Researcher: An arginine stands out at this site, in a loop of the target, a flavin reductase-like domain-containing protein from Alphaproteobacteria.

The target sequence is: MTDDLQPLTDRALLKQRFLEGMSLVAATVNVITTDGAAGRAGTTATAMSSVSADTPKPTLLVCINESSSLTPVLLGNGTFCVNVLKDNQADVADVFASRMTHKFKDKFDGADWTPGRSGQPVISGALVAFECKLVSHNQVGTHHVCIGEVVDAVLGDNGNSLIYASREYRTTVKPD

The starting design, a 79-residue minibinder, is: SNEEKLEQAKQQLLALFEKHREYEEEGGIAMAGELEQVNNQISAIYNQVVALLGSGELADEFVESYERPDGPKFVFPSQ

The two are predicted to dock like this:
């Protein structure tokens, strides 16, 4: 038997371990939407975080894949909405994750939504919707890290967040 | 020839079905953009097969015959 600490430090094995580890991390399930001069698009995403509440307007980030149909439209519009889903909206998450293309040719036919104050599609029933102006983006590999300035927050009715962890939809409960 | 083009379409579908499985296993909905791209490529191959066979029904059977047994079923609009 060889001493194989080297395979754990291999780039390919590191990537495999990183992806496995990230699959265990709980994330909110969001639908990122945009509408404007470049058109209307939307995609399910888990890479979302607040950045700061202490700037003149609050900031958040989302990471979007360059191969997604959302990306050129969002970058072209310069505006978007982060729709944080409730635990009863897994079907909406599946639509915008391209899992229901046989049922809905236009993803927006698979969810109830209305334009928000900024004109961005706001998914009805979301836990919260953050309407954003794109203020910067930086490409890291295949993804754009997009910084958004929050121009409005639409709070929904009470409910629990839709979570993605261990490759499953989950919800939140108080720990005992 | 059409036989050569159909064999090429088969090989492309098999590779795309495997890539779809890899993305779902790798991250599921976190890979939504990647899954969308693969789905679009599969649809493009389907349309090529429709043109080669002259029938949506025959193209459906062609694609279905190469789907993985334990994988997702790919359904194309307006059949």
């Amino acid at each position: 038997m060889t001493d194989d600490l080297q395979p754990l430090t291999d780039r390919a094995l590191l990537k495999q371990r990183f992806l496995e580890g990230m699959s265990l991390v709980a994330a909110t399930v969001n639908v990122i939407t945009t509408d404007g001069a470049a058109g209307r698009a939307g995609t399910t995403a888990t890479a979302m975080s607040s950045v700061s509440a202490d700037t003149p307007k609050p900031t958040l980030l989302v990471c979007i894949n360059e191969s997604s149909s959302l990306t050129p439209v969002l970058l072209g519009n310069g505006t978007f909405c982060v729709n944080v889903l409730k635990d009863n909206q897994a079907d909406v998450a599946d639509v915008f994750a391209s899992r229901m293309t046989h049922k809905f040719k236009d993803k927006f036919d698979g969810a109830d939504w209305t334009p928000g104050r900024s004109g961005q599609p706001v998914i009805s029933g979301a836990l919260v919707a953050f309407e954003c102006k794109l203020v910067s983006h930086n490409q890291v590999g295949t993804h754009h890290v997009c910084i958004g300035e929050v121009v409005d927050a639409v709070l929904g009715d009470n409910g629990n967040s839709l979570i993605y962890a261990s490759r499953e939809y989950r919800t939140t409960v108080k720990p005992d | 020839s059409n036989e050569e083009k159909l064999e090429q379409a088969k090989q492309q579908l098999l590779a795309l079905f495997e890539k779809h499985r890899e993305y779902e296993e790798e991250g599921g909905i976190a890979m939504a953009g990647e899954l969308e791209q693969v789905n679009n490529q599969i649809s493009a191959i389907y349309n090529q097969v429709v043109a080669l066979l002259g029938s949506g029904e025959l193209a459906d059977e062609f694609v279905e015959s190469y789907e993985r047994p334990d994988g997702p079923k790919f359904v194309f609009p307006s059949q």

Modeller: That is Arg99, which forms a salt bridge with binder Glu24 and lies against binder Ile29. All structures and binding changes here are computed predictions, not laboratory measurements. Each step mutates the incumbent, the best design so far.

Researcher: The first step is Glu26 to Asp, Glu36 to Asp and Asn39 to Phe. On the target, Glu26 touches Leu19, Glu36 hydrogen-bonds to Ser69 and pairs with Lys107, and Asn39 hydrogen-bonds to the Ser98 backbone.

Modeller: Computed binding goes far down, and no reliable pose emerges. Aspartate may be too short for Glu36's partners, and a phenyl ring cannot replace asparagine's hydrogen-bonding amide.

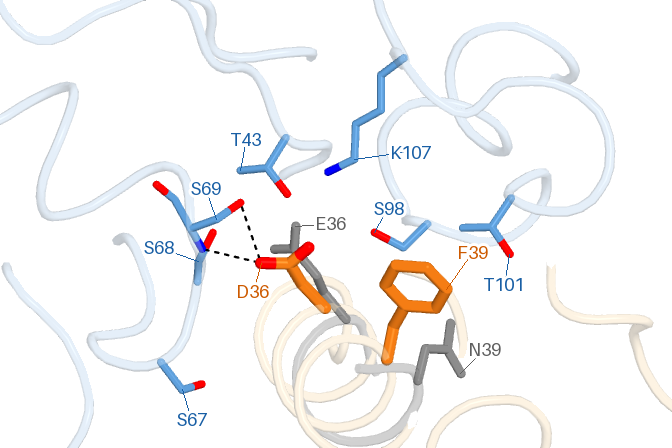
Glu36 to Asp and Asn39 to Phe near target Ser69, Ser98 and Lys107, with old side chains gray, new ones orange and target residues blue. Here and below, any dashes link polar atoms that lie close in one sampled model; a bond that most other predictions lack is treated as absent in the text.

Researcher: What about Glu36 to Asp with Glu26 to Gln and Ala32 to Arg? Ala32, in helix 2, rests on target Ala97.

Modeller: That is a poorer predicted binder, with uncertain placement. Arginine may not fit where a methyl group sits.

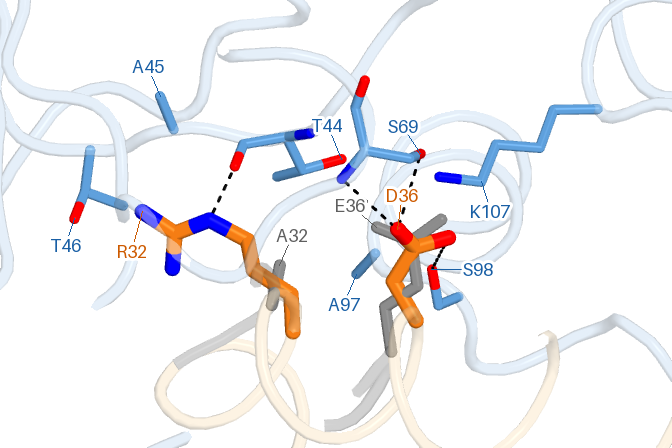
Glu36 to Asp and Ala32 to Arg near target Ser69, Ala97 and Lys107.

Researcher: And Glu24 to Asn, Glu26 to Arg and Ile29 to Trp? Besides Arg99, Ile29 contacts target Val29, Thr44, Thr46, Ala97, Tyr164 and Tyr169.

Modeller: The modelled interaction gets much weaker, leaving no trustworthy contacts. Tryptophan probably overfills that pocket, and asparagine lacks the charge for a salt bridge.

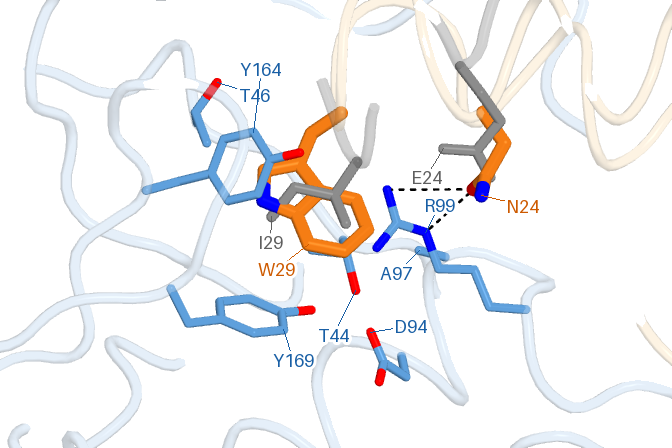
Ile29 to Trp and Glu24 to Asn near target Arg99, Tyr164 and Tyr169.

Researcher: Next come Glu24 to Gly, Gly27 to Tyr and Gly28 to Ile. Both loop glycines graze target Tyr164.

Modeller: It is inferior by the score, and its pose is unsettled. The acid facing target Arg99 is gone, and the turn may need glycine's flexibility.

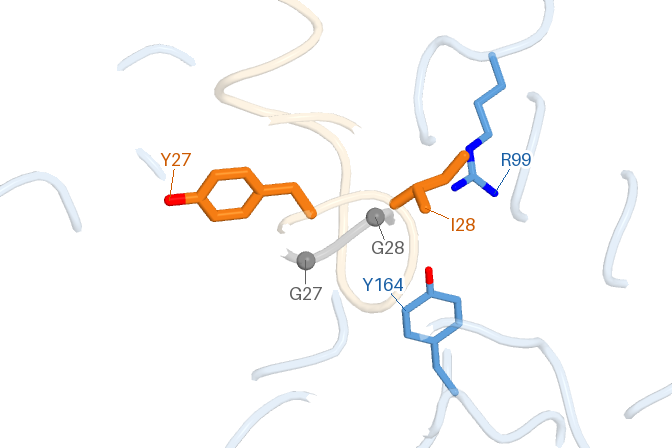
Gly27 to Tyr and Gly28 to Ile, laid onto the earlier pose, near target Arg99 and Tyr164.

Researcher: How about Glu26 to Asp and Ala32 to Gln, at the contacts with target Leu19 and Ala97?

Modeller: By the model, it is far less likely to bind and cannot be placed reliably. Crowding at position 32 is plausible, though neither mutation is isolated.

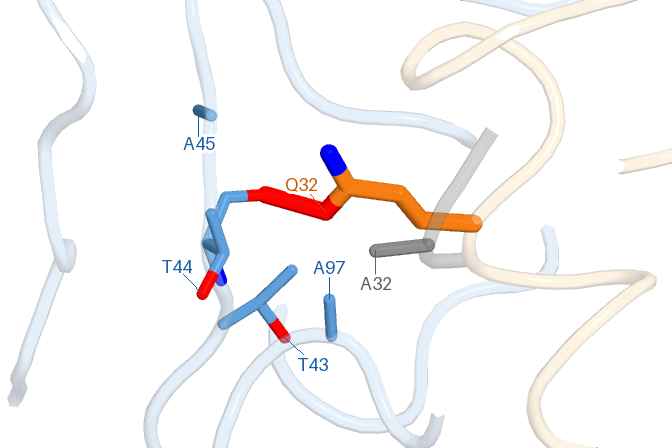
Ala32 to Gln near target Thr44 and Ala97.

Researcher: Then Ala32 to Ile, Gly33 to Thr and Glu36 to Thr? Gly33 only brushes target Ser67 and Ser68.

Modeller: This is a much poorer predicted binder, again without a dependable pose. Beta-branched residues suit helices poorly, and threonine offers target Lys107 no charge, so both may contribute.

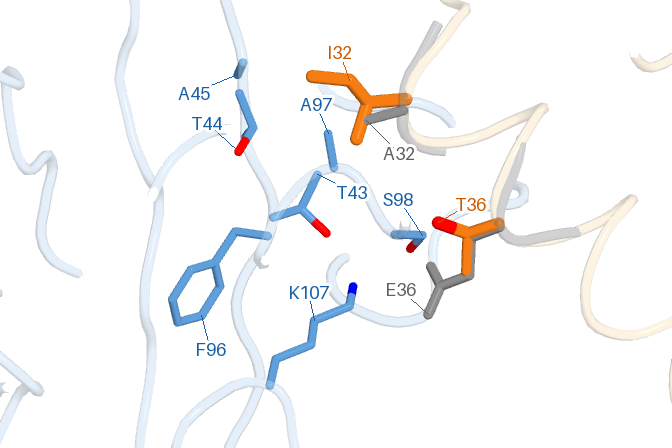
Glu36 to Thr and Ala32 to Ile, laid onto the earlier pose, near target Ala97 and Lys107.

Researcher: Now Ala30 to Leu, Ser43 to Trp and Glu64 to Asp. Ala30 skims target Thr46, while the others make no lasting contact.

Modeller: Computed binding goes up, making this the incumbent. Leu30 lies against target Thr46 and Tyr164, Trp43 covers target His102 and Lys105, and Asp64 hydrogen-bonds to that histidine. Binder Phe17 and His20 also engage the same target loop, while binder Glu25 and Val75 lose contacts. Extra buried surface probably helps, but the credit cannot be divided.

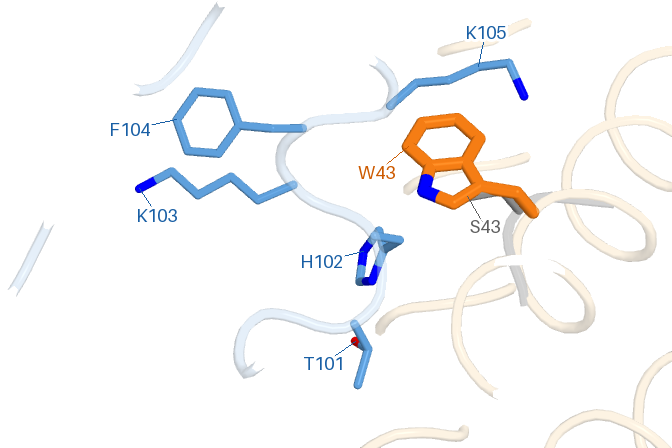
Ser43 to Trp near target His102 and Lys105, with the old binder laid onto the new pose.

Researcher: What of Asn47 to Asp in helix 2 and Gly56 to Glu in helix 3? Neither old residue consistently touches the target.

Modeller: It is a better predicted binder, so both carry forward. Asp47 forms a salt bridge with target Lys105, the likeliest cause, and Trp43 now reaches target Phe104. Glu56 makes no stable contact, though it might steady its helix.

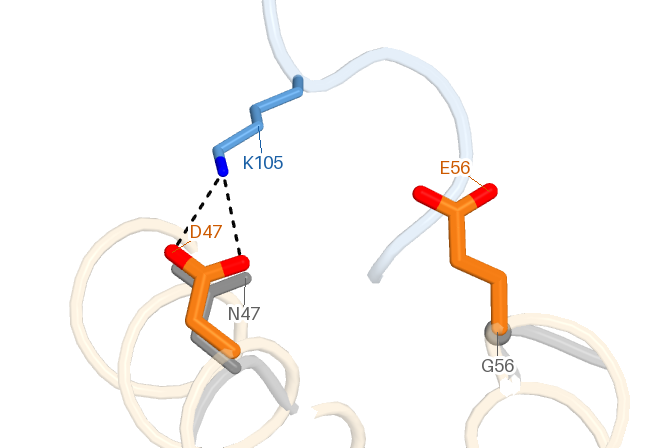
Asn47 to Asp and Gly56 to Glu, with target Lys105.

Researcher: And Ile29 to Leu with Asn39 to Ile? Ile29 fills its pocket, and Asn39 now hydrogen-bonds to the target backbone at Ser98 and Met100.

Modeller: The modelled interaction gets weaker. Leu29 gains a backbone hydrogen bond to target Tyr164 but loses Ala97 and Tyr169, and Ile39 touches the loop without hydrogen bonds. Either shape or polarity could explain it.

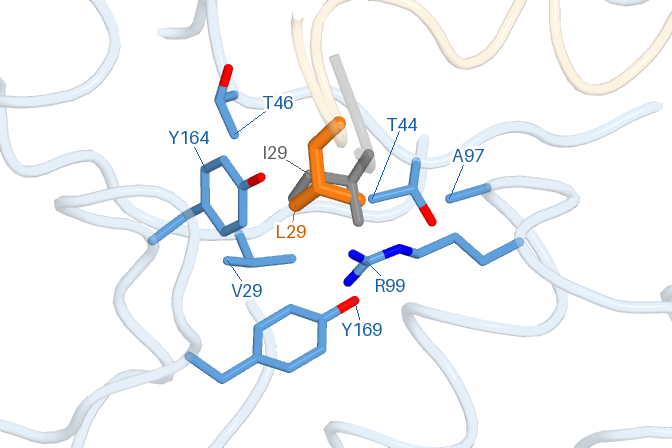
Ile29 to Leu among target Val29, Ala97, Tyr164 and Tyr169.

Researcher: Next are Gln37 to Phe and Asp64 to Pro. The old residues hydrogen-bond to the target's Ser67 backbone and His102, respectively.

Modeller: Computed binding goes down. Neither replacement keeps a steady contact, and binder Arg68 ends up near target Arg99, a like charge. Proline may also distort helix 3.

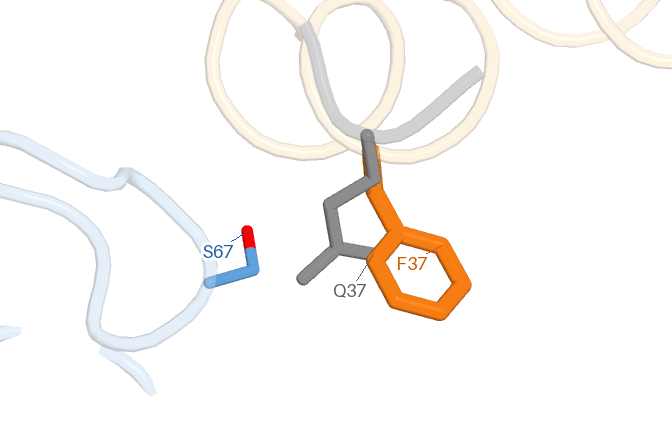
Gln37 to Phe beside target Ser67.

Researcher: How do Phe17 to Ile, Ile42 to Val and Glu67 to Met fare? All three originals touch target Thr101, and Phe17 and Glu67 also meet His102.

Modeller: Predicted binding is about unchanged, so the incumbent stays. Ile17 loses contact, Val42 only grazes target His102, and Met67 rests on Thr101 without glutamate's hydrogen bond. Binder Tyr46 now meets His102, perhaps compensating.

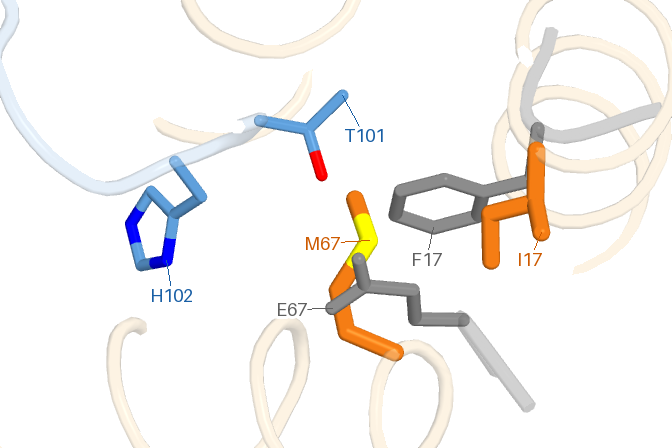
Glu67 to Met and Phe17 to Ile near target Thr101 and His102.

Researcher: Then His20 to Gln, Gly27 to Gln and Trp43 to Glu? His20 hydrogen-bonds to the target's Ser98 backbone and touches Arg99 and Thr101. Trp43 spans target His102 through Lys105.

Modeller: The result is far inferior by the score, with no credible pose. Losing the broad indole face is a plausible cause, but the other mutations may share the blame.

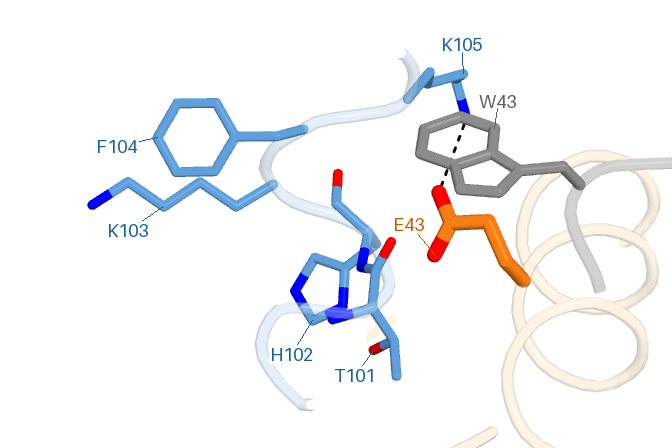
Trp43 to Glu beside target Thr101 through Lys105.

Researcher: What about Gly28 to Lys, Leu30 to Asp and Asp64 to Glu? On the target, Gly28 brushes Arg99 and Tyr164, Leu30 meets Thr46 and Tyr164, and Asp64 bonds to His102.

Modeller: By the model, it is less likely to bind. Lys28 reaches target Leu19, Asp30 makes a backbone hydrogen bond to Asn65, and Glu64 merely touches His102. Binder Glu24 loses its salt bridge and Ile29 part of its pocket, suggesting that the nearby new charges disturb the fit.

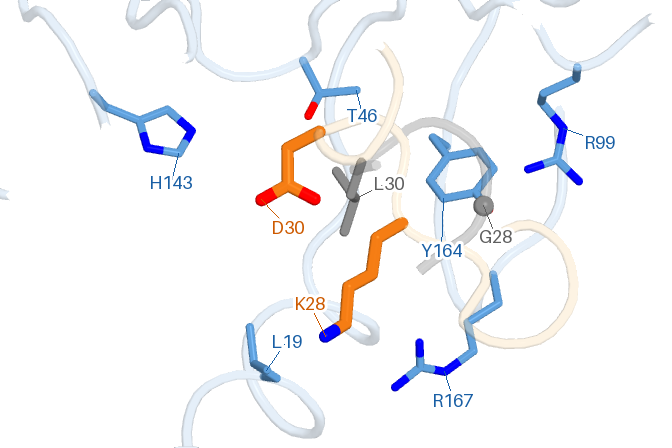
Gly28 to Lys and Leu30 to Asp near target Leu19, Thr46 and Tyr164.

Researcher: Now Glu26 to Lys, Gly33 to Ser and Tyr46 to Val. Glu26 currently has a backbone hydrogen bond to target Arg167, Gly33 skims Ser67 and Ser68, and Tyr46 has no steady partner.

Modeller: The modelled interaction gets stronger, and this becomes the incumbent. Ser33 hydrogen-bonds to target Ser67 and nestles against Asn65 and Ser68, plausibly filling a small polar gap. Lys26 keeps the backbone bond, and Val46 grazes target His102. Binder Ile29 gains a backbone bond to target Tyr164, while Glu34 loses its bond to Asn65.

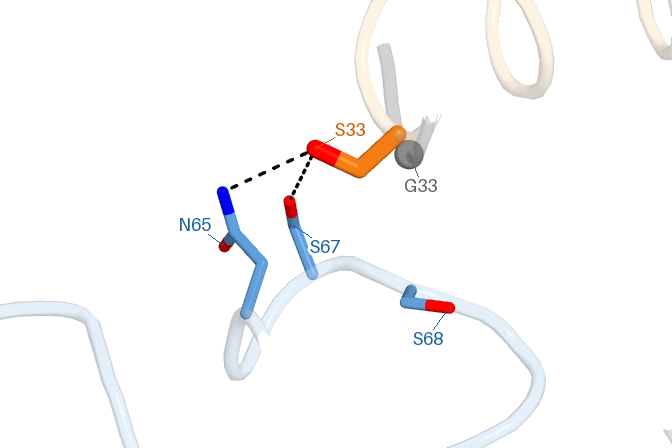
Gly33 to Ser near target Asn65, Ser67 and Ser68.

Researcher: And Glu36 to Trp, Asn39 to Ser and Trp43 to Gln? Between them, the originals engage target Ser69, Lys107 and the loop from Ser98 to Lys105.

Modeller: Computed binding goes down sharply, and the placement is unreliable. Probably too many of helix 2's polar and aromatic contacts vanish together.

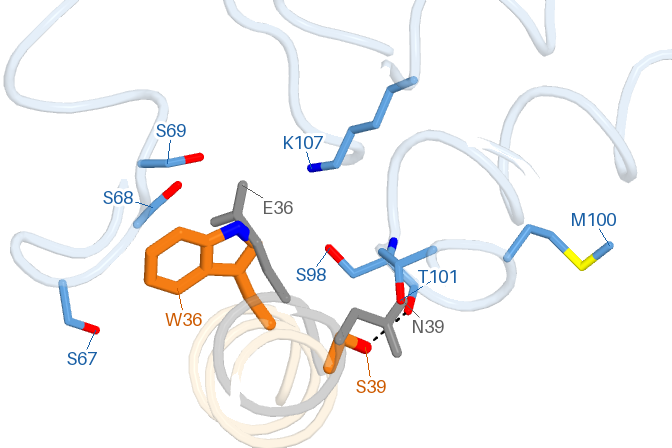
Glu36 to Trp and Asn39 to Ser near target Ser69, Ser98 and Lys107.

Researcher: Next, Gly27 to Leu, Asp47 to Ser and Glu67 to His. On the target, Gly27 has a backbone bond to Tyr164, Asp47 pairs with Lys105, and Glu67 meets Thr101 and His102.

Modeller: That is a far poorer predicted binder. Leu27 keeps the backbone bond and adds target Leu19, His67 preserves its contacts, and Ser47 hardly reaches Lys105. The lost salt bridge is the visible suspect, though strain in the turn is possible.

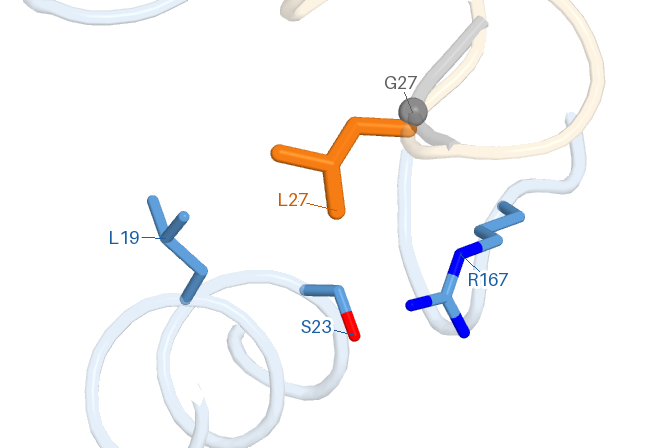
Gly27 to Leu near target Leu19, Ser23 and Arg167.

Researcher: What about His20 to Lys and Leu35 to Ile? Both originals contact target Ser98, and His20 also Arg99 and Thr101.

Modeller: The model finds it much less likely to bind and gives no firm pose. Lysine may be repelled by target Arg99, or isoleucine's branching may upset the packing.

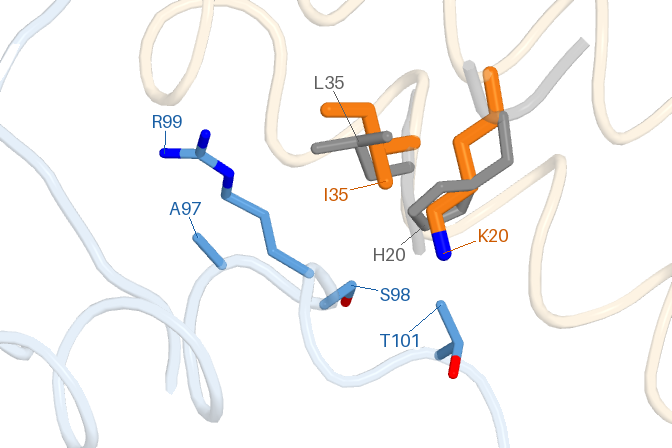
His20 to Lys and Leu35 to Ile near target Ser98 and Arg99.

Researcher: And Glu24 to Tyr, Ser33 to Leu and Gln37 to Ser? Glu24 pairs with target Arg99, while Ser33 bonds to target Ser67, which Gln37 now just brushes.

Modeller: The modelled interaction gets far weaker. Tyr24 trades the salt bridge for a hydrogen bond and packing, Leu33 keeps its neighbours without the hydrogen bond, and Ser37 has no lasting contact. Binder Ile29 and Ala32 lose packing, so leucine may be wedging the helix away.

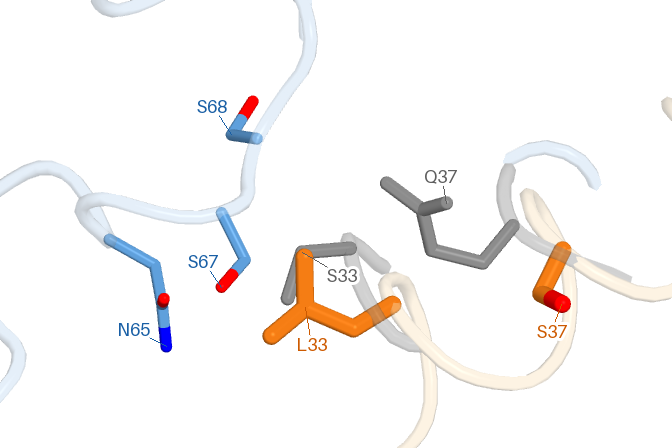
Ser33 to Leu and Gln37 to Ser near target Asn65, Ser67 and Ser68.

Researcher: Which design is best overall?

Modeller: The incumbent, a far better predicted binder than the start, with a confidently modelled interface. It carries Glu26 to Lys, Ala30 to Leu, Gly33 to Ser, Ser43 to Trp, Tyr46 to Val, Asn47 to Asp, Gly56 to Glu and Glu64 to Asp.

Its sequence is: SNEEKLEQAKQQLLALFEKHREYEEKGGILMASELEQVNNQIWAIVDQVVALLGSEELADEFVDSYERPDGPKFVFPSQ

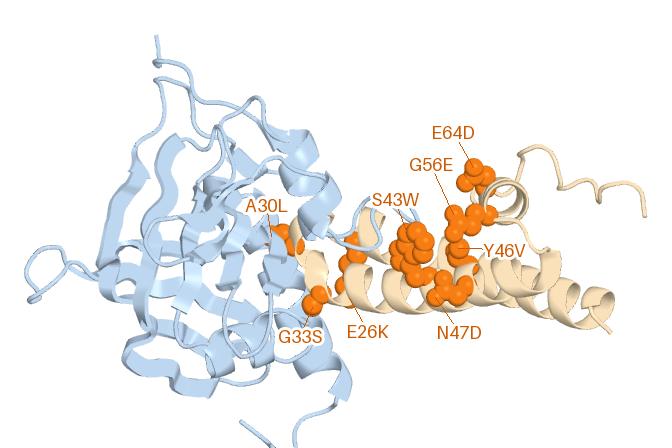
The final complex, with the target pale blue, the binder pale orange and side chains that differ from the start as orange spheres.

Researcher: What does this target want from a binder?

Modeller: The mutations come in groups, so single-position preferences are inferences. The predictions favor isoleucine at 29 in the pocket lined by target Val29, Tyr164 and Tyr169, leucine beside it at 30, and a broad aromatic at 43 over target His102 through Lys105. They favor acids facing the target's positive charges: Glu24 for Arg99, Glu36 for Lys107 and Asp47 for Lys105. Hydrogen bonds complete the fit, from binder His20 and Asn39 to the target's loop backbone, Ser33 to target Ser67, and Asp64 to target His102.

Binder positions 17, 42 and 67 look more tolerant. The predictions argue against replacing the glycines at 27 and 28, adding bulk at 32 or going beyond serine at 33, putting lysine at 20, and shortening Glu36 or removing the paired acids.